# Mutating a nanobody against an NttA domain protein

The target is a T2SS substrate NttA domain-containing protein from Gammaproteobacteria.

Target sequence: MVKYKNLVLTCLFLTLLTISAAPKGMPKDAWLKSFMPAEVAWHCNDPKSPIKNDFKGSLAECNSKVTQLFVSCTTSVKNVSIPDVLVSRQEAIKYGSIVGECIGAYYFGGDHLKMFNAAQQKT

Starting nanobody, numbered sequentially: QVQLQESGGGLVQPGGSLRLSCAASGFTISDMYMRWYRQAPGEEREFVAFIYPLSGMTNYADSVKGRFTISRDNGKNTLYLQMNSLKPEDTAVYFCVASSRFSDESWGQGTQVTVSS

Predicted starting complex, target first:
Amino acid sequence: MVKYKNLVLTCLFLTLLTISAAPKGMPKDAWLKSFMPAEVAWHCNDPKSPIKNDFKGSLAECNSKVTQLFVSCTTSVKNVSIPDVLVSRQEAIKYGSIVGECIGAYYFGGDHLKMFNAAQQKT
Amino acid sequence: QVQLQESGGGLVQPGGSLRLSCAASGFTISDMYMRWYRQAPGEEREFVAFIYPLSGMTNYADSVKGRFTISRDNGKNTLYLQMNSLKPEDTAVYFCVASSRFSDESWGQGTQVTVSS
């Protein structure tokens, strides 16, 4: 438990640190490649995750489902507009949070999608 | 310094209602993943309700769906749990919990809810 929590926090923290070190920021594709494993692990393993508390299948089944949602949310969902280059830690936190809530919205569906879409239109 | 203070617990008859409050200080509740957990004697802590920071989307344990409502008042920096149609099995200590993706959880001290004739 403690080892898992530290690994997830370390992966997310390392993702933020790599953005800070990049000369002109981090290209979207590079950021997504490093961010995806940590994000999937958070949704499927972290006790704070609503999906972790809801999902009935195996860890492998959760990882597969959440990976599909991650890909959809970062490539197909129009209300998730990630910049081509992330230039700051604050941008990584902002868009990481939007992606995470998009995953939750599509996982739970129904009113969750409605609320997510409404929140994005207010920005 | 992050602090969470629950209130509103008590003794109530089956079918009754209670509203729990969680006053937060040291952070803004709309920046955090806010949730309620509960723990009955001799049981593990059980997820009750969750509210997403950005969108305000909510999620509930199956055992409380349709009876409990999580909400927040960002102006008062306070999280709420409205509990209706209370049952004896809802008897527990209820905890307010806050976290971000980059921090450990912060837990309140808990408030006792007892549903009994």

All structures and binding changes here come from a prediction model, not from measurement.

## Step 1: Arg35 to Phe

The Arg35 to Phe variant is predicted to bind more tightly than the starting design and becomes the running best. Both side chains, in CDR1, lie against target Lys48, but phenylalanine avoids pairing two positive charges. The pose also shifts: binder Asp31 gains contacts with target Lys94 and Ser97, while Leu54 leaves target Ser97 and Ile98. The benefit may therefore not be local.

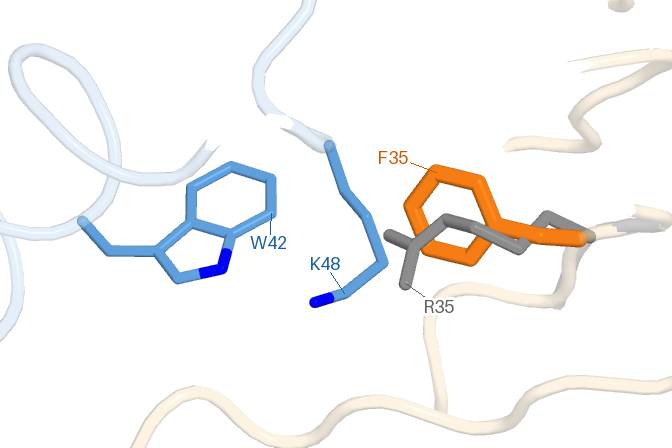
Arg35 to Phe near target Trp42 and Lys48, old binder overlaid on the new pose, with the old side chain gray, the new orange and target residues blue. Dashes in these pictures mark polar contacts in a single prediction; the description keeps to bonds found in a majority of the models.

## Step 2: Asp31 to Glu, Ser55 to Asn

By the model's reckoning, this variant is a far weaker binder than the running best. It cannot be placed reliably. Asp31 rests on target Lys94, and CDR2's Ser55 hydrogen-bonds to target Glu101 through both backbone and side chain. Either larger replacement might disturb that fit.

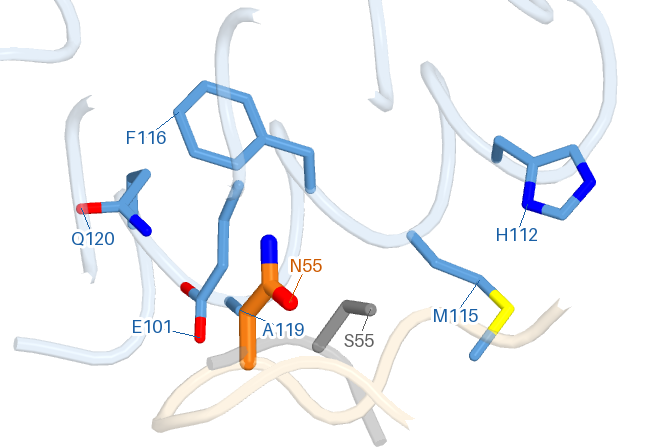
Ser55 to Asn near target Glu101, Met115 and Phe116.

## Step 3: Leu54 to Val, Asp104 to Glu

Modeled together, these mutations appear to enhance binding, and both are kept. In CDR2, Val54 retains leucine's backbone hydrogen bond to target Glu101 and its packing against Phe116 and Gln120, while trading Ala119 for Ile98 and Glu101. The shorter side chain may nestle better between these helices. Neither acid at CDR3 position 104 makes a lasting contact, though a contribution cannot be excluded.

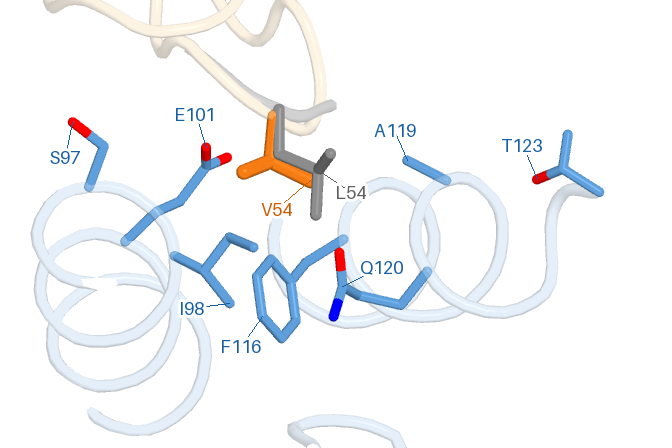
Leu54 to Val among target Ile98, Glu101, Phe116 and Gln120.

## Step 4: Tyr52 to Lys, Arg101 to Lys

The predicted complex is much weaker than with the running best, and its geometry is uncertain. Tyr52 in CDR2 covers target Glu101 and His112, while Arg101 in CDR3 forms a salt bridge with target Glu39 and leans on Trp42. Lysine supplies neither an aromatic ring nor arginine's flat tip, so either loss could matter.

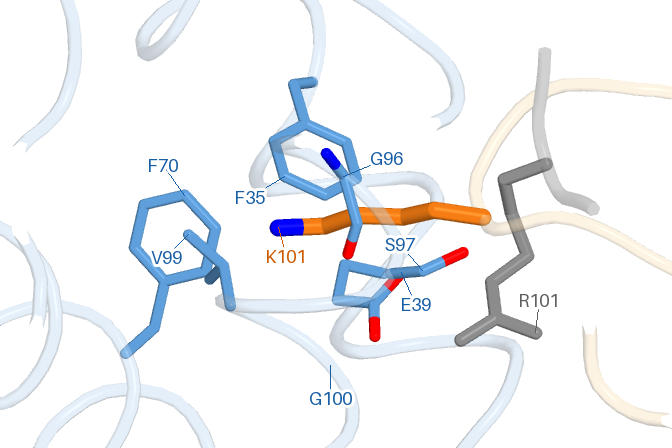
Arg101 to Lys near target Phe35 and Glu39, overlaid on the earlier pose.

## Step 5: Gly56 to Tyr, Arg101 to Met

The model rates this variant a weaker binder than the running best. Tyr56, like glycine, only grazes target Met115. Met101 still touches target Glu39 and Trp42 but cannot form the salt bridge, a plausible cost. Binder Glu105 also ends up near the like-charged target Asp46.

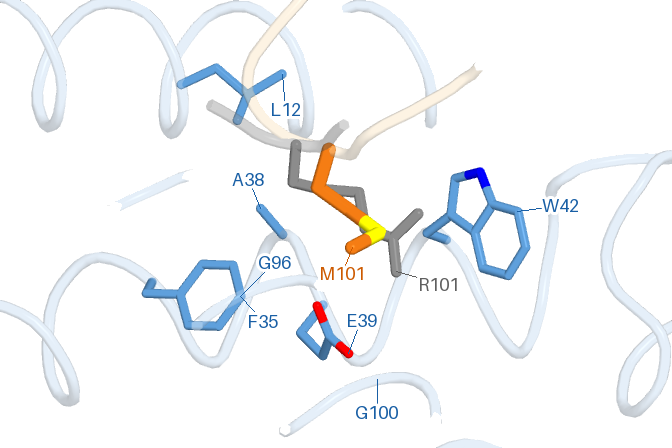
Arg101 to Met near target Glu39 and Trp42.

## Step 6: Ser100 to Glu

Modeling Ser100 to Glu suggests that it impairs binding, so serine stays. This is despite the CDR3 glutamate forming a salt bridge with target Arg89 and packing against Ile93, which serine only brushes. Binder Glu105 again nears target Asp46, and Ser55 loses target Phe116. A new salt bridge may not repay disturbances elsewhere.

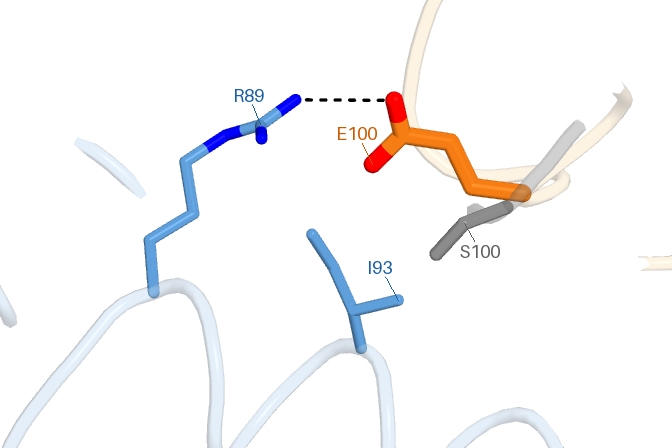
Ser100 to Glu beside target Arg89 and Ile93.

## Step 7: Val54 to Leu, Ser100 to Arg

This variant is expected to bind far less tightly than the running best. No dependable arrangement emerges. Leucine might undo valine's fit against target Ile98, or Arg100 might crowd target Ile93 and repel Arg89.

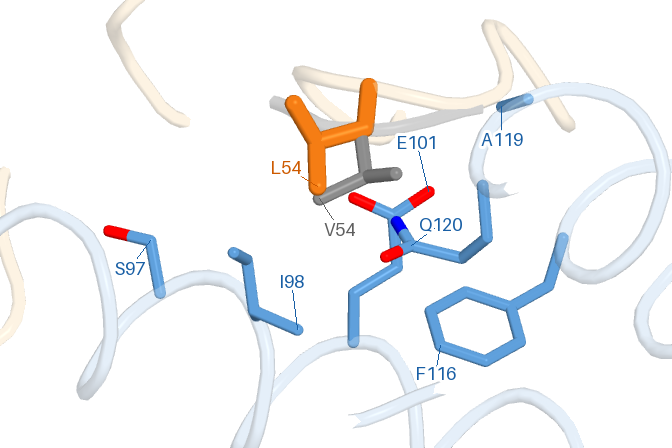
Val54 to Leu near target Ile98, Glu101 and Phe116.

## Step 8: Asp31 to Glu, Gly56 to Asp

By the model's estimate, this variant is a much weaker binder than the running best. Local contacts do not explain it: Glu31 keeps target Lys94 and Ser97, and Asp56 still only skims target Met115. However, binder Val54, Ser55 and Met57 each lose a contact, so replacing the flexible glycine may strain CDR2.

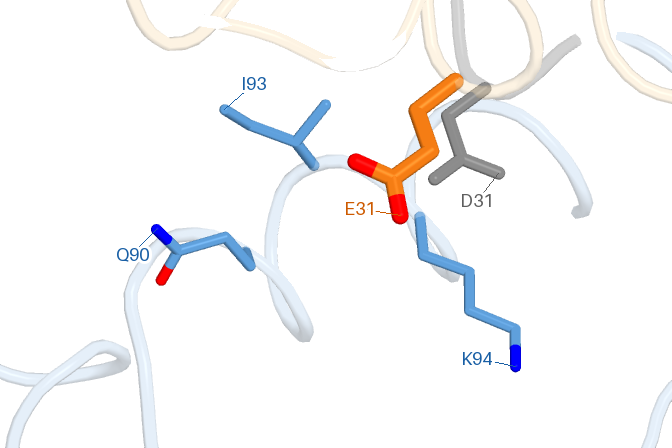
Asp31 to Glu near target Ile93 and Lys94.

## Step 9: Pro53 to Leu, Phe102 to Thr

In the model, this pair appears to impair binding severely. The binder finds no convincing placement. Phe102 in CDR3 fills a hydrophobic pocket formed by target Trp31, Phe35, Ala92, Ile93 and Gly96, which small, polar threonine probably cannot do. Losing Pro53, which sits on target Ser97, could also loosen CDR2.

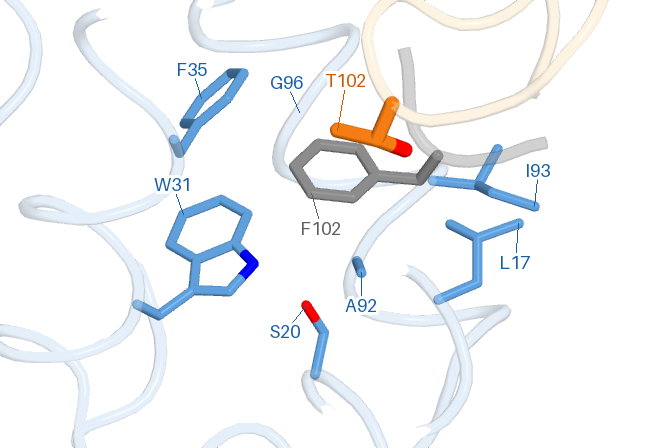
Phe102 to Thr near target Trp31, Phe35 and Ile93, overlaid on the earlier pose.

## Step 10: Tyr33 to Phe, Phe35 to Arg

The computed complex is far weaker than with the running best, and its pose is unresolved. Phenylalanine at CDR1 position 33 lacks the hydroxyl that bonds to the backbone of target Glu101. Arg35 also restores a positive charge where the binder meets target Lys48. This step cannot separate the two effects.

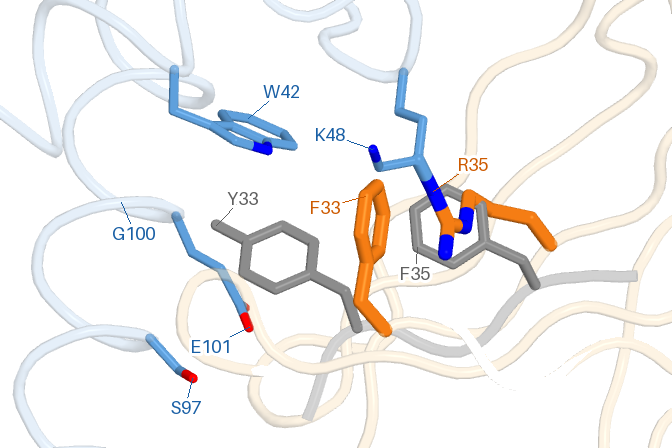
Tyr33 to Phe and Phe35 to Arg near target Lys48, Ser97 and Glu101.

## Step 11: Ser55 to Asp, Phe102 to Leu

The model judges this variant a far weaker binder than the running best. It again yields no trustworthy structure. Asp55 would put a negative charge against target Glu101, where serine hydrogen-bonds. Leu102 remains hydrophobic but may underfill the pocket beside target Trp31.

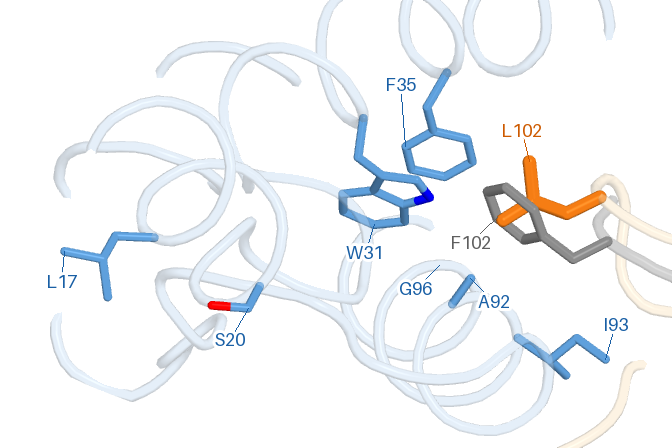
Phe102 to Leu near target Trp31, Phe35 and Ile93.

## Step 12: Met32 to Tyr, Ser103 to Ala

This modeled pair appears to strengthen binding and becomes the running best. Tyr32 in CDR1 takes over methionine's contact with target Ile93, perhaps offering a firmer surface. Ala103 in CDR3 only brushes target Arg89 and Ile93, whereas serine packed against Ile93. The contacts do not show which mutation helps.

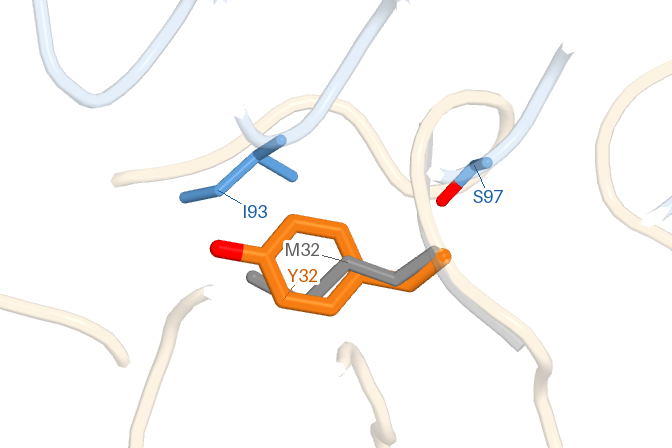
Met32 to Tyr beside target Ile93 and Ser97.

## Step 13: Tyr33 to Val, Phe35 to Leu

This variant is predicted to bind much less tightly than the running best. Val33 loses tyrosine's hydrogen bonds to the backbone of target Gly100 and Glu101, and hardly reaches Ser97. Leu35 makes only glancing contact with target Lys48. The missing hydroxyl, shared with step 10, is a likely culprit.

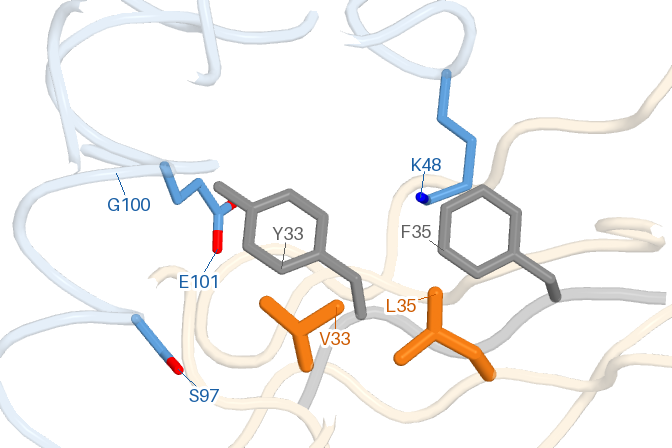
Tyr33 to Val and Phe35 to Leu near target Lys48, Gly100 and Glu101.

## Step 14: Tyr32 to Trp

By the model's reckoning, the Tyr32 to Trp variant is a weaker binder than the running best, so tyrosine stays. Both rings rest on target Ile93, leaving the decline unexplained by contacts. Tryptophan may simply be too bulky.

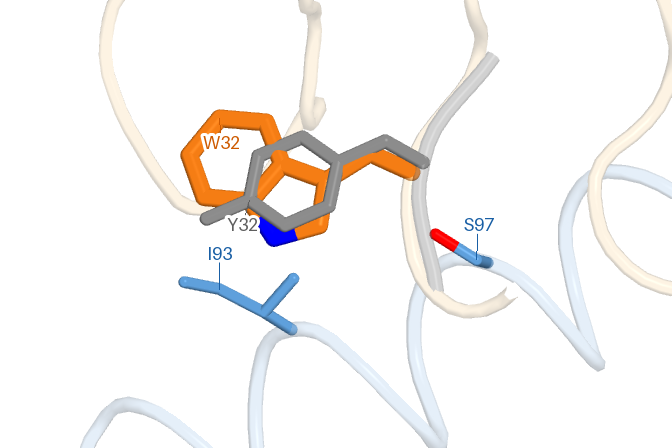
Tyr32 to Trp beside target Ile93 and Ser97.

## Step 15: Phe35 to Arg, Ala103 to Gly

As modeled, these mutations appear to enhance binding, and both are carried forward. Arg35 gives up target Lys48, and Gly103 grazes target Leu12 instead of Arg89 and Ile93. Binder Tyr37 and Phe50 release target Lys48 and Pro50, while Tyr33 gains a hydrogen bond to target Ser97's backbone and Ser100 settles against target Ile93. Glycine may let CDR3 reseat, and phenylalanine at position 35 seems dispensable in this setting.

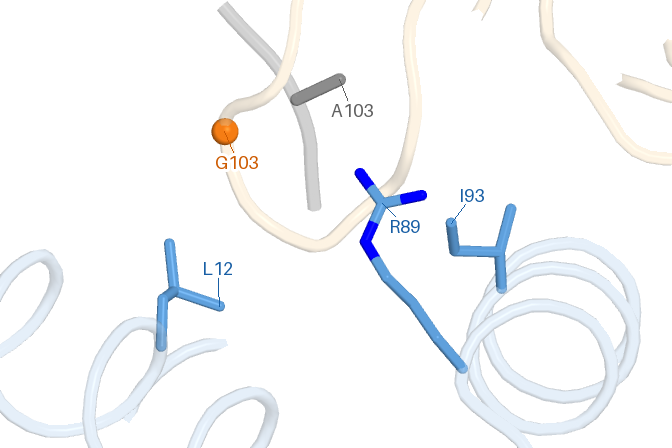
Ala103 to Gly near target Leu12, Arg89 and Ile93.

## Step 16: Val54 to Leu, Gly103 to Ser

The predicted complex is far weaker than with the running best, which stands. Leu54 keeps its backbone hydrogen bond but trades packing on target Glu101 for Ala119. Ser103 only skims target Arg89 and Ile93. Meanwhile, binder Arg101 loses target Phe35 and Gly96, and Glu104 loses a salt bridge with target Arg89, suggesting that CDR3 sits less well.

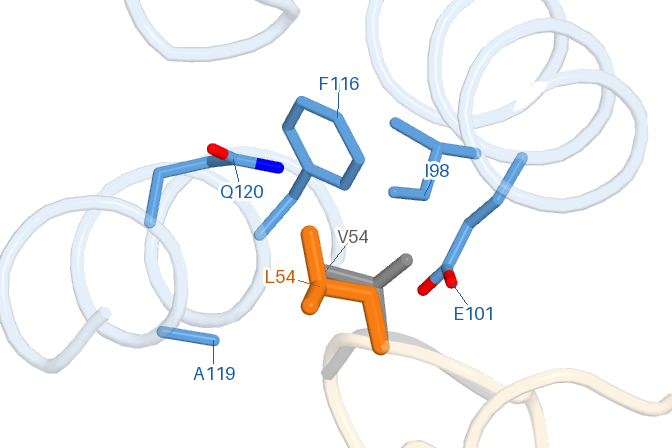
Val54 to Leu among target Ile98, Glu101, Phe116 and Ala119.

## What this target wants

The best design comes from step 15 and is predicted to bind far better than the start, with a confidently modeled interface. Its net mutations are Met32 to Tyr, Leu54 to Val, Ser103 to Gly and Asp104 to Glu.

Final sequence: QVQLQESGGGLVQPGGSLRLSCAASGFTISDYYMRWYRQAPGEEREFVAFIYPVSGMTNYADSVKGRFTISRDNGKNTLYLQMNSLKPEDTAVYFCVASSRFGEESWGQGTQVTVSS

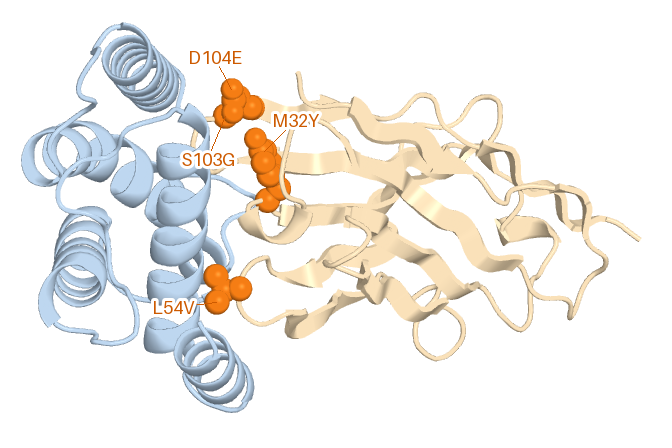
The final complex, target pale blue and binder pale orange, with side chains that differ from the start as orange spheres.

In CDR3, the predictions favor aromatic Phe102 in the pocket by target Trp31, with Arg101 and Glu104 pairing with target Glu39 and Arg89. Positions 100 and 103 do best small.

In CDR1, they favor Asp31 against target Lys94, Tyr32 on target Ile93, and Tyr33's hydroxyl reaching the target backbone. The preference at position 35 depends on context. In CDR2, they favor Tyr52 against target His112, compact Val54 by target Ile98, and Ser55 hydrogen-bonding to target Glu101, with Pro53 and Gly56 retained.

They disfavor tryptophan at binder position 32 and glutamate at 100. On less certain evidence from paired mutations, they also disfavor replacing Tyr33 or Arg101, shrinking Phe102, and adding acids at 55 or 56.